Interviewer: How does a nanobody grip a helical surface crowded with glutamates, with only scattered hydrophobic side chains between them? That is the problem posed by this site on aminopyrimidine aminohydrolase from Lactobacillales.

The target is: MLFTELAREKSAKYWEMSFEHPFIEGLVTGNLSSDVFRYYLLQDRYYLEHFSKLYLYIAEKTEDKMIREHLKLNAEELKEGEIFIREGFFRDLDITEQEISETAIAPTAYHYVSHMYRQLVDGTVNTAIAGMLPCAWLYHEIGLRLIDRGSSNALYQRWIETYASEEAAAQIEKECAIINQLYQESNESEREKMLEAFVISSKMEYEFWEMSMNLEKW

The starting nanobody is: QVQLVESGGGLVQAGGSLRLSCAVSGRTPVVKAVGWFRQAPGKEREFVATIRLRDDKTLYADSVKGRFTISRDTAKNMVFLQMNSLKIEDTALYYCAVMFLFPGNSGTRPEWYAYWGQGTQVTVSS

Co-folded model of the target and the binder:
């Protein structure tokens, strides 16, 4: 059984909880409050900044040149693509640099980033790659589920369009092929840790929606 | 950073043709599409055409469909806008722009484009 098949089976509960989350439904209906969406964007900026750094840190640790160049390209695409779109939201919402600098990072956002960094210290290149996969894959599947309905809120529609792209689909296919190969080449102990990292990240994705709806604080 | 340089603008009689060029340099591997926009004095910036670099998928504004063709030279990182059957209302400053994430049919909207050139003037006279 492929890693991607097994990992999705083991995390199916959390993926379904994300798909059905009030935050996600609120994007489509337009009922998601501006305060929740602003909070989400501020926390997600912190998350994506570290996500970008993690690609580069993993690239430094791998001995596989193909994987290294792939991860470097991913970091660049994240910075120039998704992060650029998120900065557009900040401009449209009048979120200032001062507001960004004054925002405390919530426990859930901090925990998710810490989980991913832990893979570089207490795990392997393969477990770190596995821990990063759910974010991009889940967001793309959310985009695909929502794009046909769309949203009357222009910002929420732009969010949906960001993740429903054909480029995202092609990227996920490539990521799945890479992780499936790495899993096949891994020993049993590493395979278990790869599955665990993916499942924890899938849970943290769900918790991120919960954090956002509740405007979580320390 | 990505840099964009437009060229090929000028004065042309109605019914004539021009070919605009956009040279794209810098972090080109992450560029997903290159588009053309135009802005006439006192008007809003208007979408003209875009080309997705992965597979040459194109989008055109209805006002230019059939008259303008967007194309590219992969080896030179060049994108071209061939403008035929030019009309007086095509007079504008023409900008090329790049996007790093292609949103499908919404790629006609300027908020998806990260970097913009300085523009090249096209003037169509009667």
């Amino acid at each position: 059984m492929l890693f991607t098949e097994l990992a999705r089976e083991k995390s199916a509960k959390y993926w379904e909880m994300s798909f059905e989350h009030p935050f996600i439904e609120g994007l489509v209906t337009g009922n998601l409050s501006s305060d929740v969406f602003r909070y989400y964007l501020l926390q997600d900026r912190y998350y994506l900044e570290h996500f970008s750094k993690l690609y580069l840190y993993i690239a430094e640790k791998t001995e596989d040149k193909m994987i290294r160049e792939h991860l470097k390209l991913n970091a660049e695409e994240l910075k120039e693509g998704e992060i650029f779109i998120r900065e557009g939201f900040f401009r449209d919402l009048d979120i200032t640099e001062q507001e960004i600098s004054e925002t405390a990072i919530a426990p859930t956002a901090y925990h998710y980033v810490s989980h991913m960094y832990r893979q570089l210290v207490d795990g392997t290149v393969n477990t770190a790659i596995a821990g990063m996969l759910p974010c991009a894959w889940l967001y793309h599947e959310i985009g695909l589920r929502l794009i046909d309905r769309g949203s009357s809120n222009a910002l929420y529609q732009r969010w949906i369009e960001t993740y429903a792209s054909e480029e995202a689909a092609a990227q996920i296919e490539k990521e799945c092929a890479i992780i499936n190969q790495l899993y096949q080449e891994s020993n049993e102990s590493e395979r278990e840790k790869m599955l665990e990292a993916f499942v924890i990240s899938s849970k943290m994705e769900y918790e991120f929606w919960e954090m956002s709806m509740n405007l979580e604080k320390w | 950073q990505v840099q964009l340089v437009e060229s090929g603008g000028g004065l042309v009689q109605a019914g004539g043709s021009l070919r605009l060029s956009c040279a794209v340099s810098g972090r080109t591997p992450v560029v997903k599409a290159v588009g053309w926009f135009r802005q006439a004095p006192g008007k809003e910036r208007e979408f003209v055409a875009t080309i997705r670099l992965r597979d040459d998928k194109t989008l055109y504004a209805d006002s230019v469909k059939g008259r303008f063709t967007i194309s590219r030279d992969t080896a030179k990182n060049m994108v071209f806008l061939q403008m035929n059957s030019l009309k007086i209302e095509d007079t504008a400053l023409y900008y090329c722009a790049v996007m790093f994430l292609f949103p499908g049919n919404s790629g006609t909207r300027p908020e998806w484009y990260a970097y913009w050139g300085q523009g090249t003037q096209v003037t169509v006279s009667s």

Designer: Numbering runs sequentially along each chain. Structures and binding changes alike are computed, not measured in the lab. At the start, the binder's CDR1 lies by target Glu76, its CDR2 by Glu166, and its CDR3 reaches from Glu80 to Glu161.

Interviewer: What do p.Phe100Ile and p.Tyr113Glu do in CDR3?

Designer: They are predicted to be strongly deleterious. Phe100 rests against target Glu80, and Tyr113 grazes Phe84; after the swaps, no reliable pose emerges. Losing a broad ring or adding acid to an acidic interface could each be responsible.

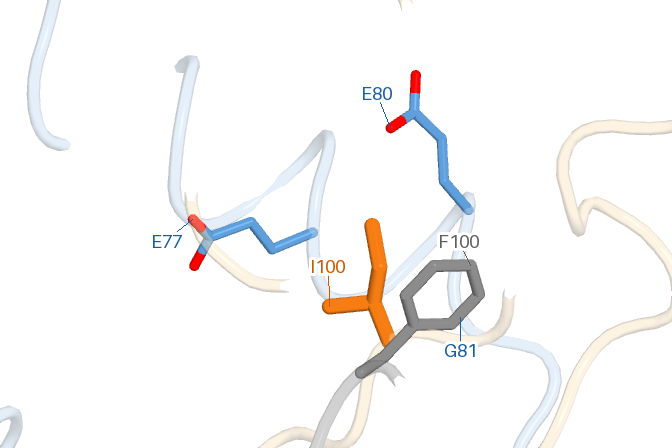
p.Phe100Ile near target Glu77, Glu80 and Gly81, with the old side chain gray, the new one orange and target residues blue. Each close-up shows one of several predicted models, with close polar atoms joined by dashes; only those that persist from model to model count as bonds in the text.

Interviewer: And p.Arg52Lys, p.Arg54Ser and p.Pro103Leu?

Designer: That design is predicted to impair binding severely, and its placement is uncertain. Both CDR2 arginines originally form salt bridges with target Glu166, which serine cannot do. Pro103, skimming target Glu161, may also help shape CDR3.

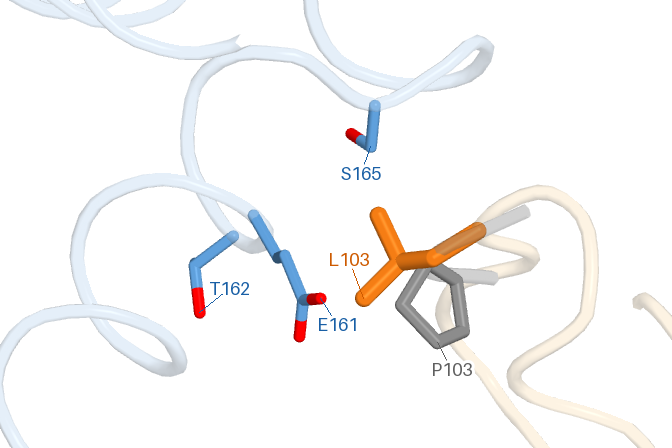
p.Pro103Leu beside target Glu161, Thr162 and Ser165.

Interviewer: What about p.Val30Ile with p.Arg52Lys?

Designer: The pair is predicted to improve binding and enters the parent sequence. In CDR1, Val30 only brushes target Leu73, Glu76 and Glu77; the longer Ile30 packs against all three and Glu80. Glutamate's carbon stem can accept such nonpolar contact. Lys52 keeps the bridge to Glu166. In CDR3, Leu101 and Pro103 gain packing, while Ser106 loses its hydrogen bond to target Glu161.

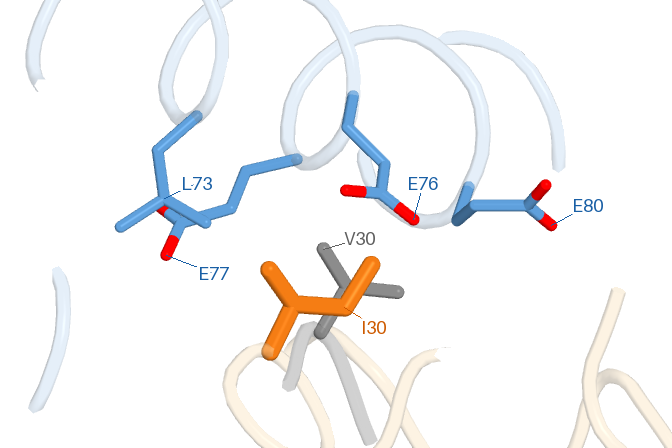
p.Val30Ile among target Leu73, Glu76, Glu77 and Glu80.

Interviewer: How do p.Leu101Arg, p.Asn105Phe and p.Arg109Lys fare?

Designer: They are predicted to be highly deleterious, with no dependable pose. In the parent sequence, Leu101 sits against target Gly81, Glu82 and Thr162, Asn105 meets Ile147, and Arg109 pairs with Glu161. Arginine may fit Leu101's niche poorly despite the nearby acids, though it is only one suspect.

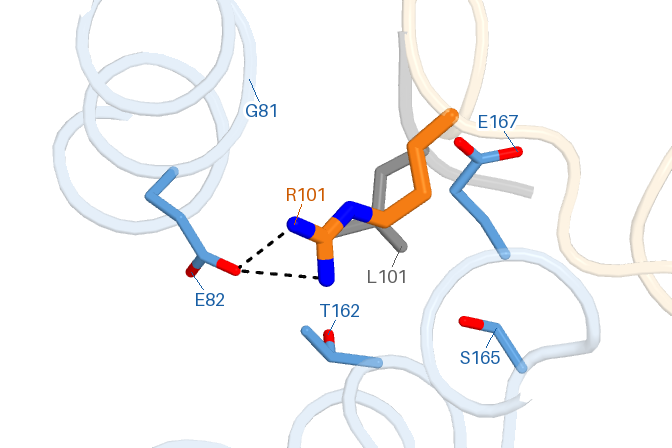
p.Leu101Arg near target Gly81, Glu82 and Thr162.

Interviewer: What happens with p.Phe102Ile and p.Pro103Leu?

Designer: These are predicted to impair binding sharply. Ile102 packs against target Glu167, which Phe102 hardly reaches, and Leu103 trades proline's Glu161 contact for Thr162. But binder Leu101 loses Glu82 and Thr162, and Gly104 loses its backbone hydrogen bond to Glu161. The new contacts seem to come at the cost of the loop's seating.

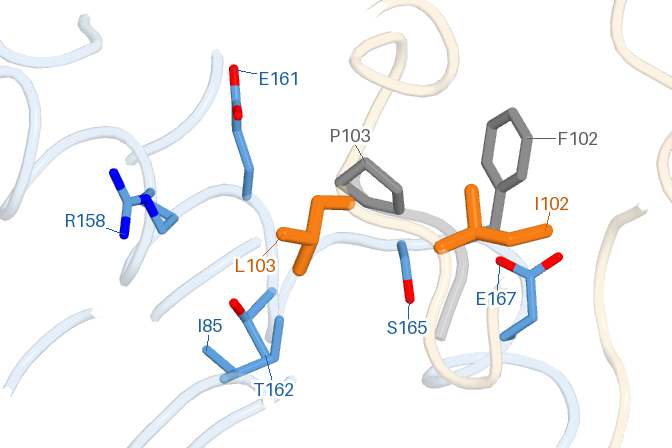
p.Phe102Ile and p.Pro103Leu near target Glu161, Thr162 and Glu167.

Interviewer: And p.Phe102Gln, p.Pro103Lys and p.Trp112Asp?

Designer: The trio is predicted to be severely deleterious and cannot be placed reliably. Besides altering the same two loop residues, it removes a tryptophan spanning target Ile85, Arg158, Glu161 and Thr162. A small, charged aspartate is unlikely to cover that surface.

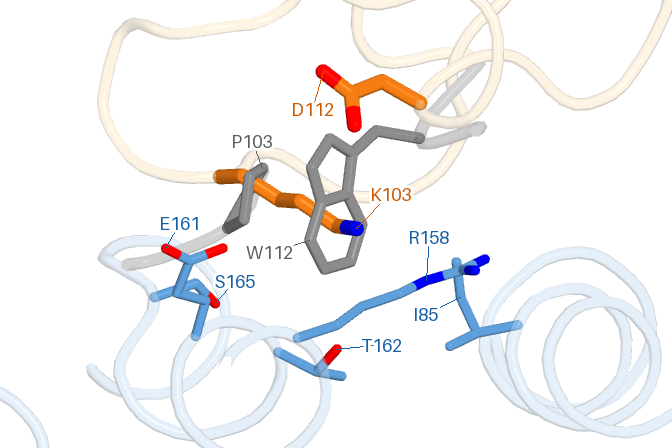
p.Pro103Lys and p.Trp112Asp by target Ile85, Arg158, Glu161 and Thr162.

Interviewer: What of p.Phe102Ser with p.Asn105Leu?

Designer: This is predicted to impair binding greatly, leaving the pose unresolved. The old contacts explain little: Phe102 only skims target Ser165 and Glu167, and leucine seems plausible where Asn105 meets Ile147. Perhaps the ring supports the loop itself.

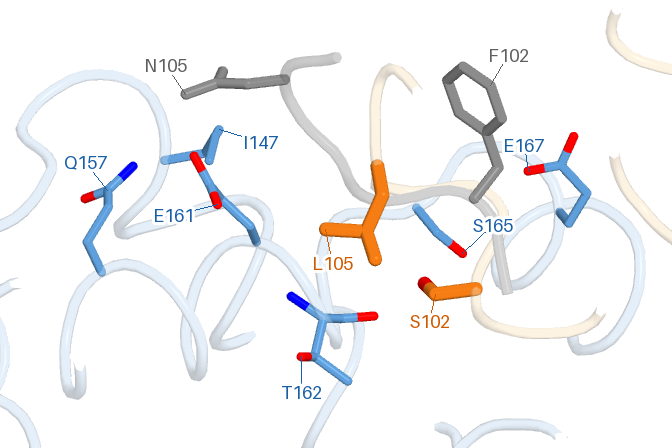
p.Phe102Ser and p.Asn105Leu, overlaid on the parent sequence's pose, near target Ile147, Ser165 and Glu167.

Interviewer: Suppose we take p.Phe100Arg, p.Arg109Asn and p.Ala114Met?

Designer: They are predicted to be very deleterious, without a credible pose. The ring against target Glu80 goes, as does the charge pairing with Glu161, and methionine may crowd Phe84, which Ala114 already touches. Their effects cannot be separated.

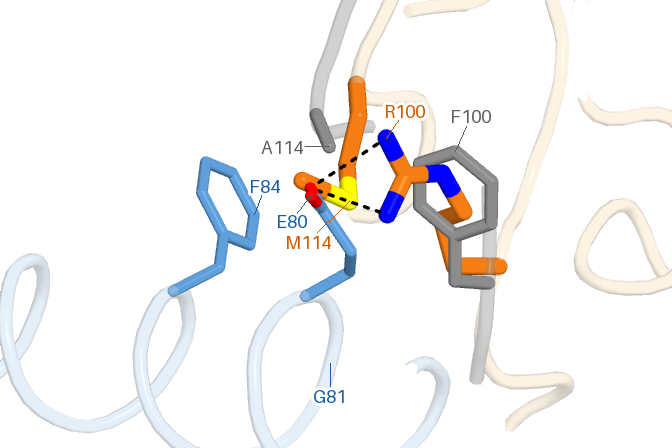
p.Phe100Arg and p.Ala114Met beside target Glu80, Gly81 and Phe84.

Interviewer: How about p.Arg54Gly, p.Leu101Tyr and p.Gly104Asp?

Designer: That combination is predicted to impair binding heavily, and its geometry is uncertain. Glycine cannot keep Arg54's bridge to target Glu166, tyrosine may overfill leucine's space, and aspartate puts negative charge where the binder's backbone meets Glu161.

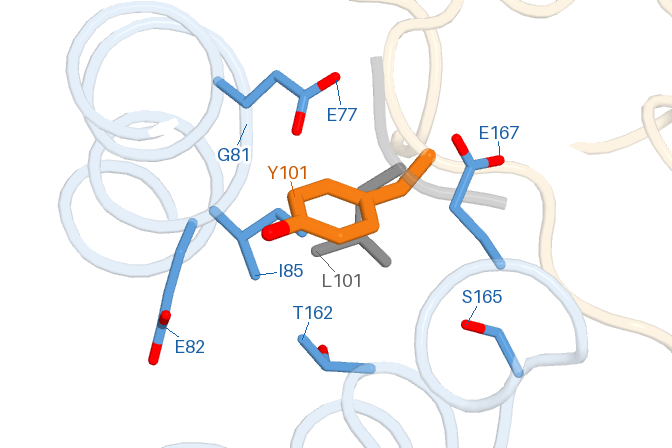
p.Leu101Tyr near target Gly81, Glu82, Ile85 and Thr162.

Interviewer: And p.Ile30Val, p.Leu101Lys and p.Tyr113Arg?

Designer: The set is predicted to be strongly deleterious, with no trustworthy pose. It shortens the CDR1 side chain lying along the target helix and puts charges in place of Leu101's packing and Tyr113's light touch on target Phe84. Positive charge alone apparently isn't enough.

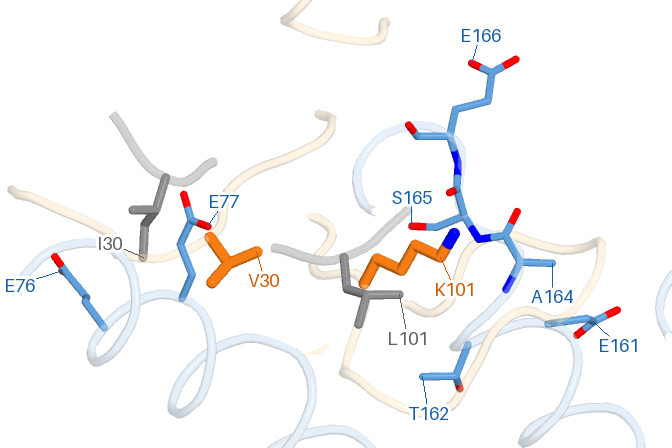
p.Ile30Val and p.Leu101Lys, overlaid on the parent sequence's pose, near target Glu76, Glu77 and Thr162.

Interviewer: What do p.Met99Ala, p.Gly104Ala and p.Thr108Glu bring?

Designer: They are predicted to be beneficial, and all join the parent sequence. Ala104 keeps glycine's backbone bond to target Glu161 and adds a methyl against Ile147 and Ala164, while binder Asn105 leaves Ile147. Positions 99 and 108 make no lasting target contact before or after, but could act indirectly. In CDR2, Lys57 gains a bridge to target Glu166, though Asp55 comes near the like-charged Glu167.

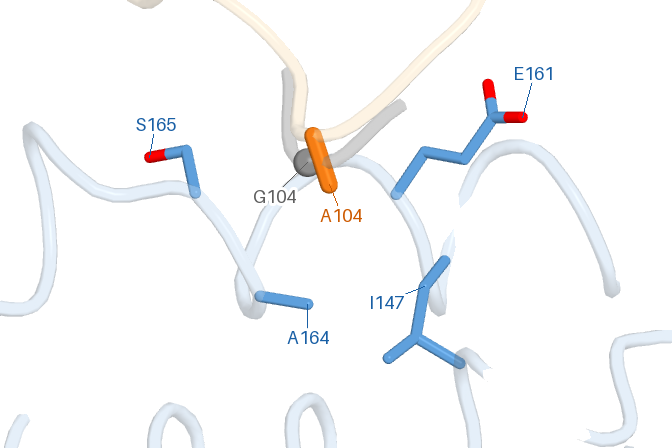
p.Gly104Ala beside target Ile147, Glu161 and Ala164.

Interviewer: What about p.Phe100Lys and p.Leu101Gln?

Designer: Together they are predicted to impair binding drastically, and the pose becomes unreliable. Polar chains replace the hydrophobic pair covering target Glu80, Gly81, Glu82 and Thr162. That stretch seems to favor nonpolar packing despite its charge.

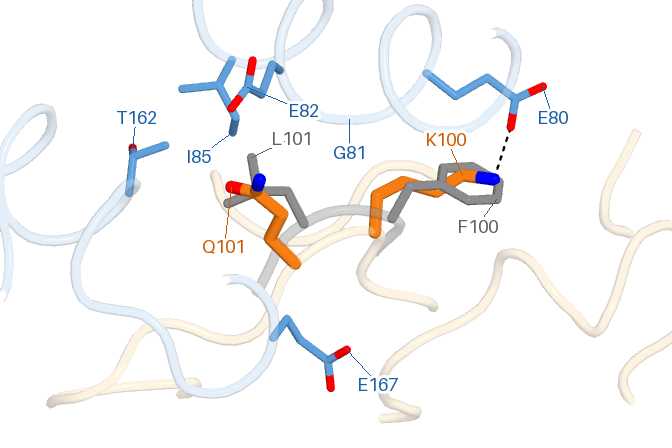
p.Phe100Lys and p.Leu101Gln near target Glu80, Gly81, Glu82 and Thr162.

Interviewer: And p.Asn105Arg, p.Pro110Glu and p.Tyr115Arg?

Designer: This design is predicted to improve binding and becomes the parent sequence. Asn105 rests on target Glu161; Arg105 packs against Ile147, bridges to Asp148 and makes a backbone hydrogen bond to Glu161, as Ser106 now does too. A long stem with a charged tip suits adjacent nonpolar and acidic residues, plausibly explaining the gain. Position 110 stays without steady contact, and Arg115 gives up tyrosine's hydrogen bond to target Glu80.

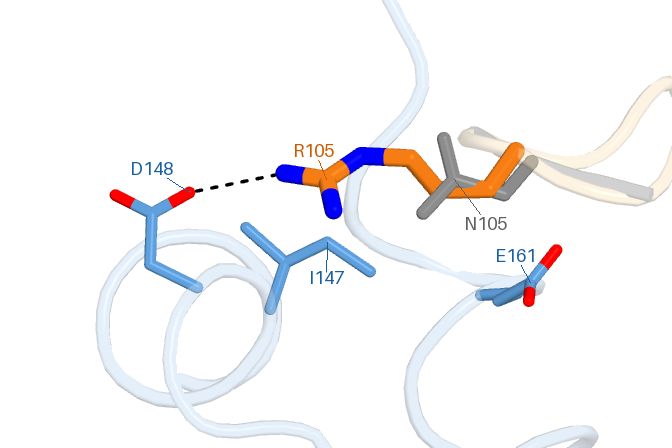
p.Asn105Arg beside target Ile147, Asp148 and Glu161.

Interviewer: What follows from p.Ile30Val, p.Ala104Gly and p.Arg105Gly?

Designer: They are predicted to be deleterious. Val30 retains only target Glu77. Gly104 keeps the backbone bond but loses Ile147 and Ala164, and Gly105 scarcely reaches Ile147 and loses Asp148. Binder Lys52 and Arg54 also lose their bridges to Glu167, though Arg109 gains one to Glu161. This supports the value of the three removed side chains as a group.

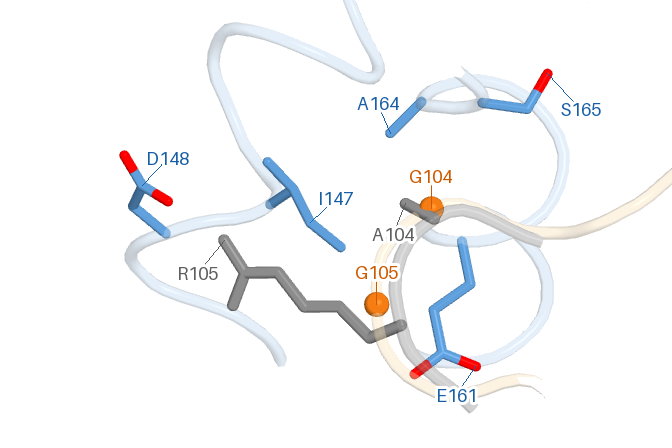
p.Ala104Gly and p.Arg105Gly near target Ile147, Asp148, Glu161 and Ala164.

Interviewer: Which design comes out best?

Designer: The one carrying p.Val30Ile, p.Arg52Lys, p.Met99Ala, p.Gly104Ala, p.Asn105Arg, p.Thr108Glu, p.Pro110Glu and p.Tyr115Arg. It is predicted to improve binding greatly over the start, with a confidently modelled interface.

Its sequence is: QVQLVESGGGLVQAGGSLRLSCAVSGRTPIVKAVGWFRQAPGKEREFVATIKLRDDKTLYADSVKGRFTISRDTAKNMVFLQMNSLKIEDTALYYCAVAFLFPARSGEREEWYARWGQGTQVTVSS

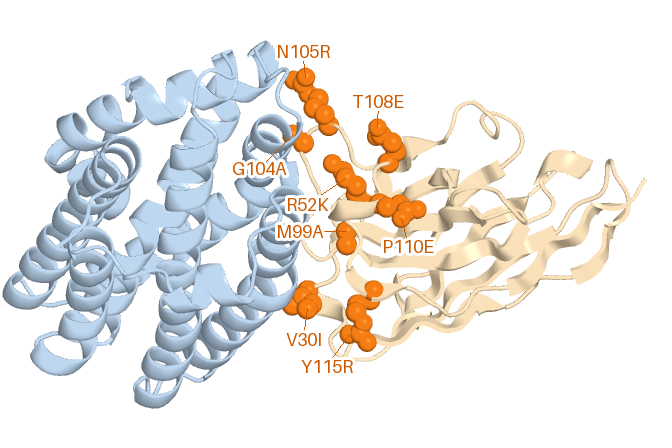
The final complex, with the target pale blue, the binder pale orange and side chains differing from the start as orange spheres.

Interviewer: So what does this target want?

Designer: The predictions favor positive charges that reach its acids: binder Arg27 and Lys32 for Glu76 and Glu77; Lys52, Arg54 and Lys57 around Glu166; and Arg105 for Asp148. Between them, they favor fitted nonpolar packing from Ile30, Phe100, Leu101 and Trp112, small alanines at 104 and 114, and backbone hydrogen bonds to target Glu161. They disfavor polar replacements for the large hydrophobic residues, removing Arg54's charge, and disturbing Phe102 and Pro103. Since the swaps all come in groups, each single-position preference remains an inference.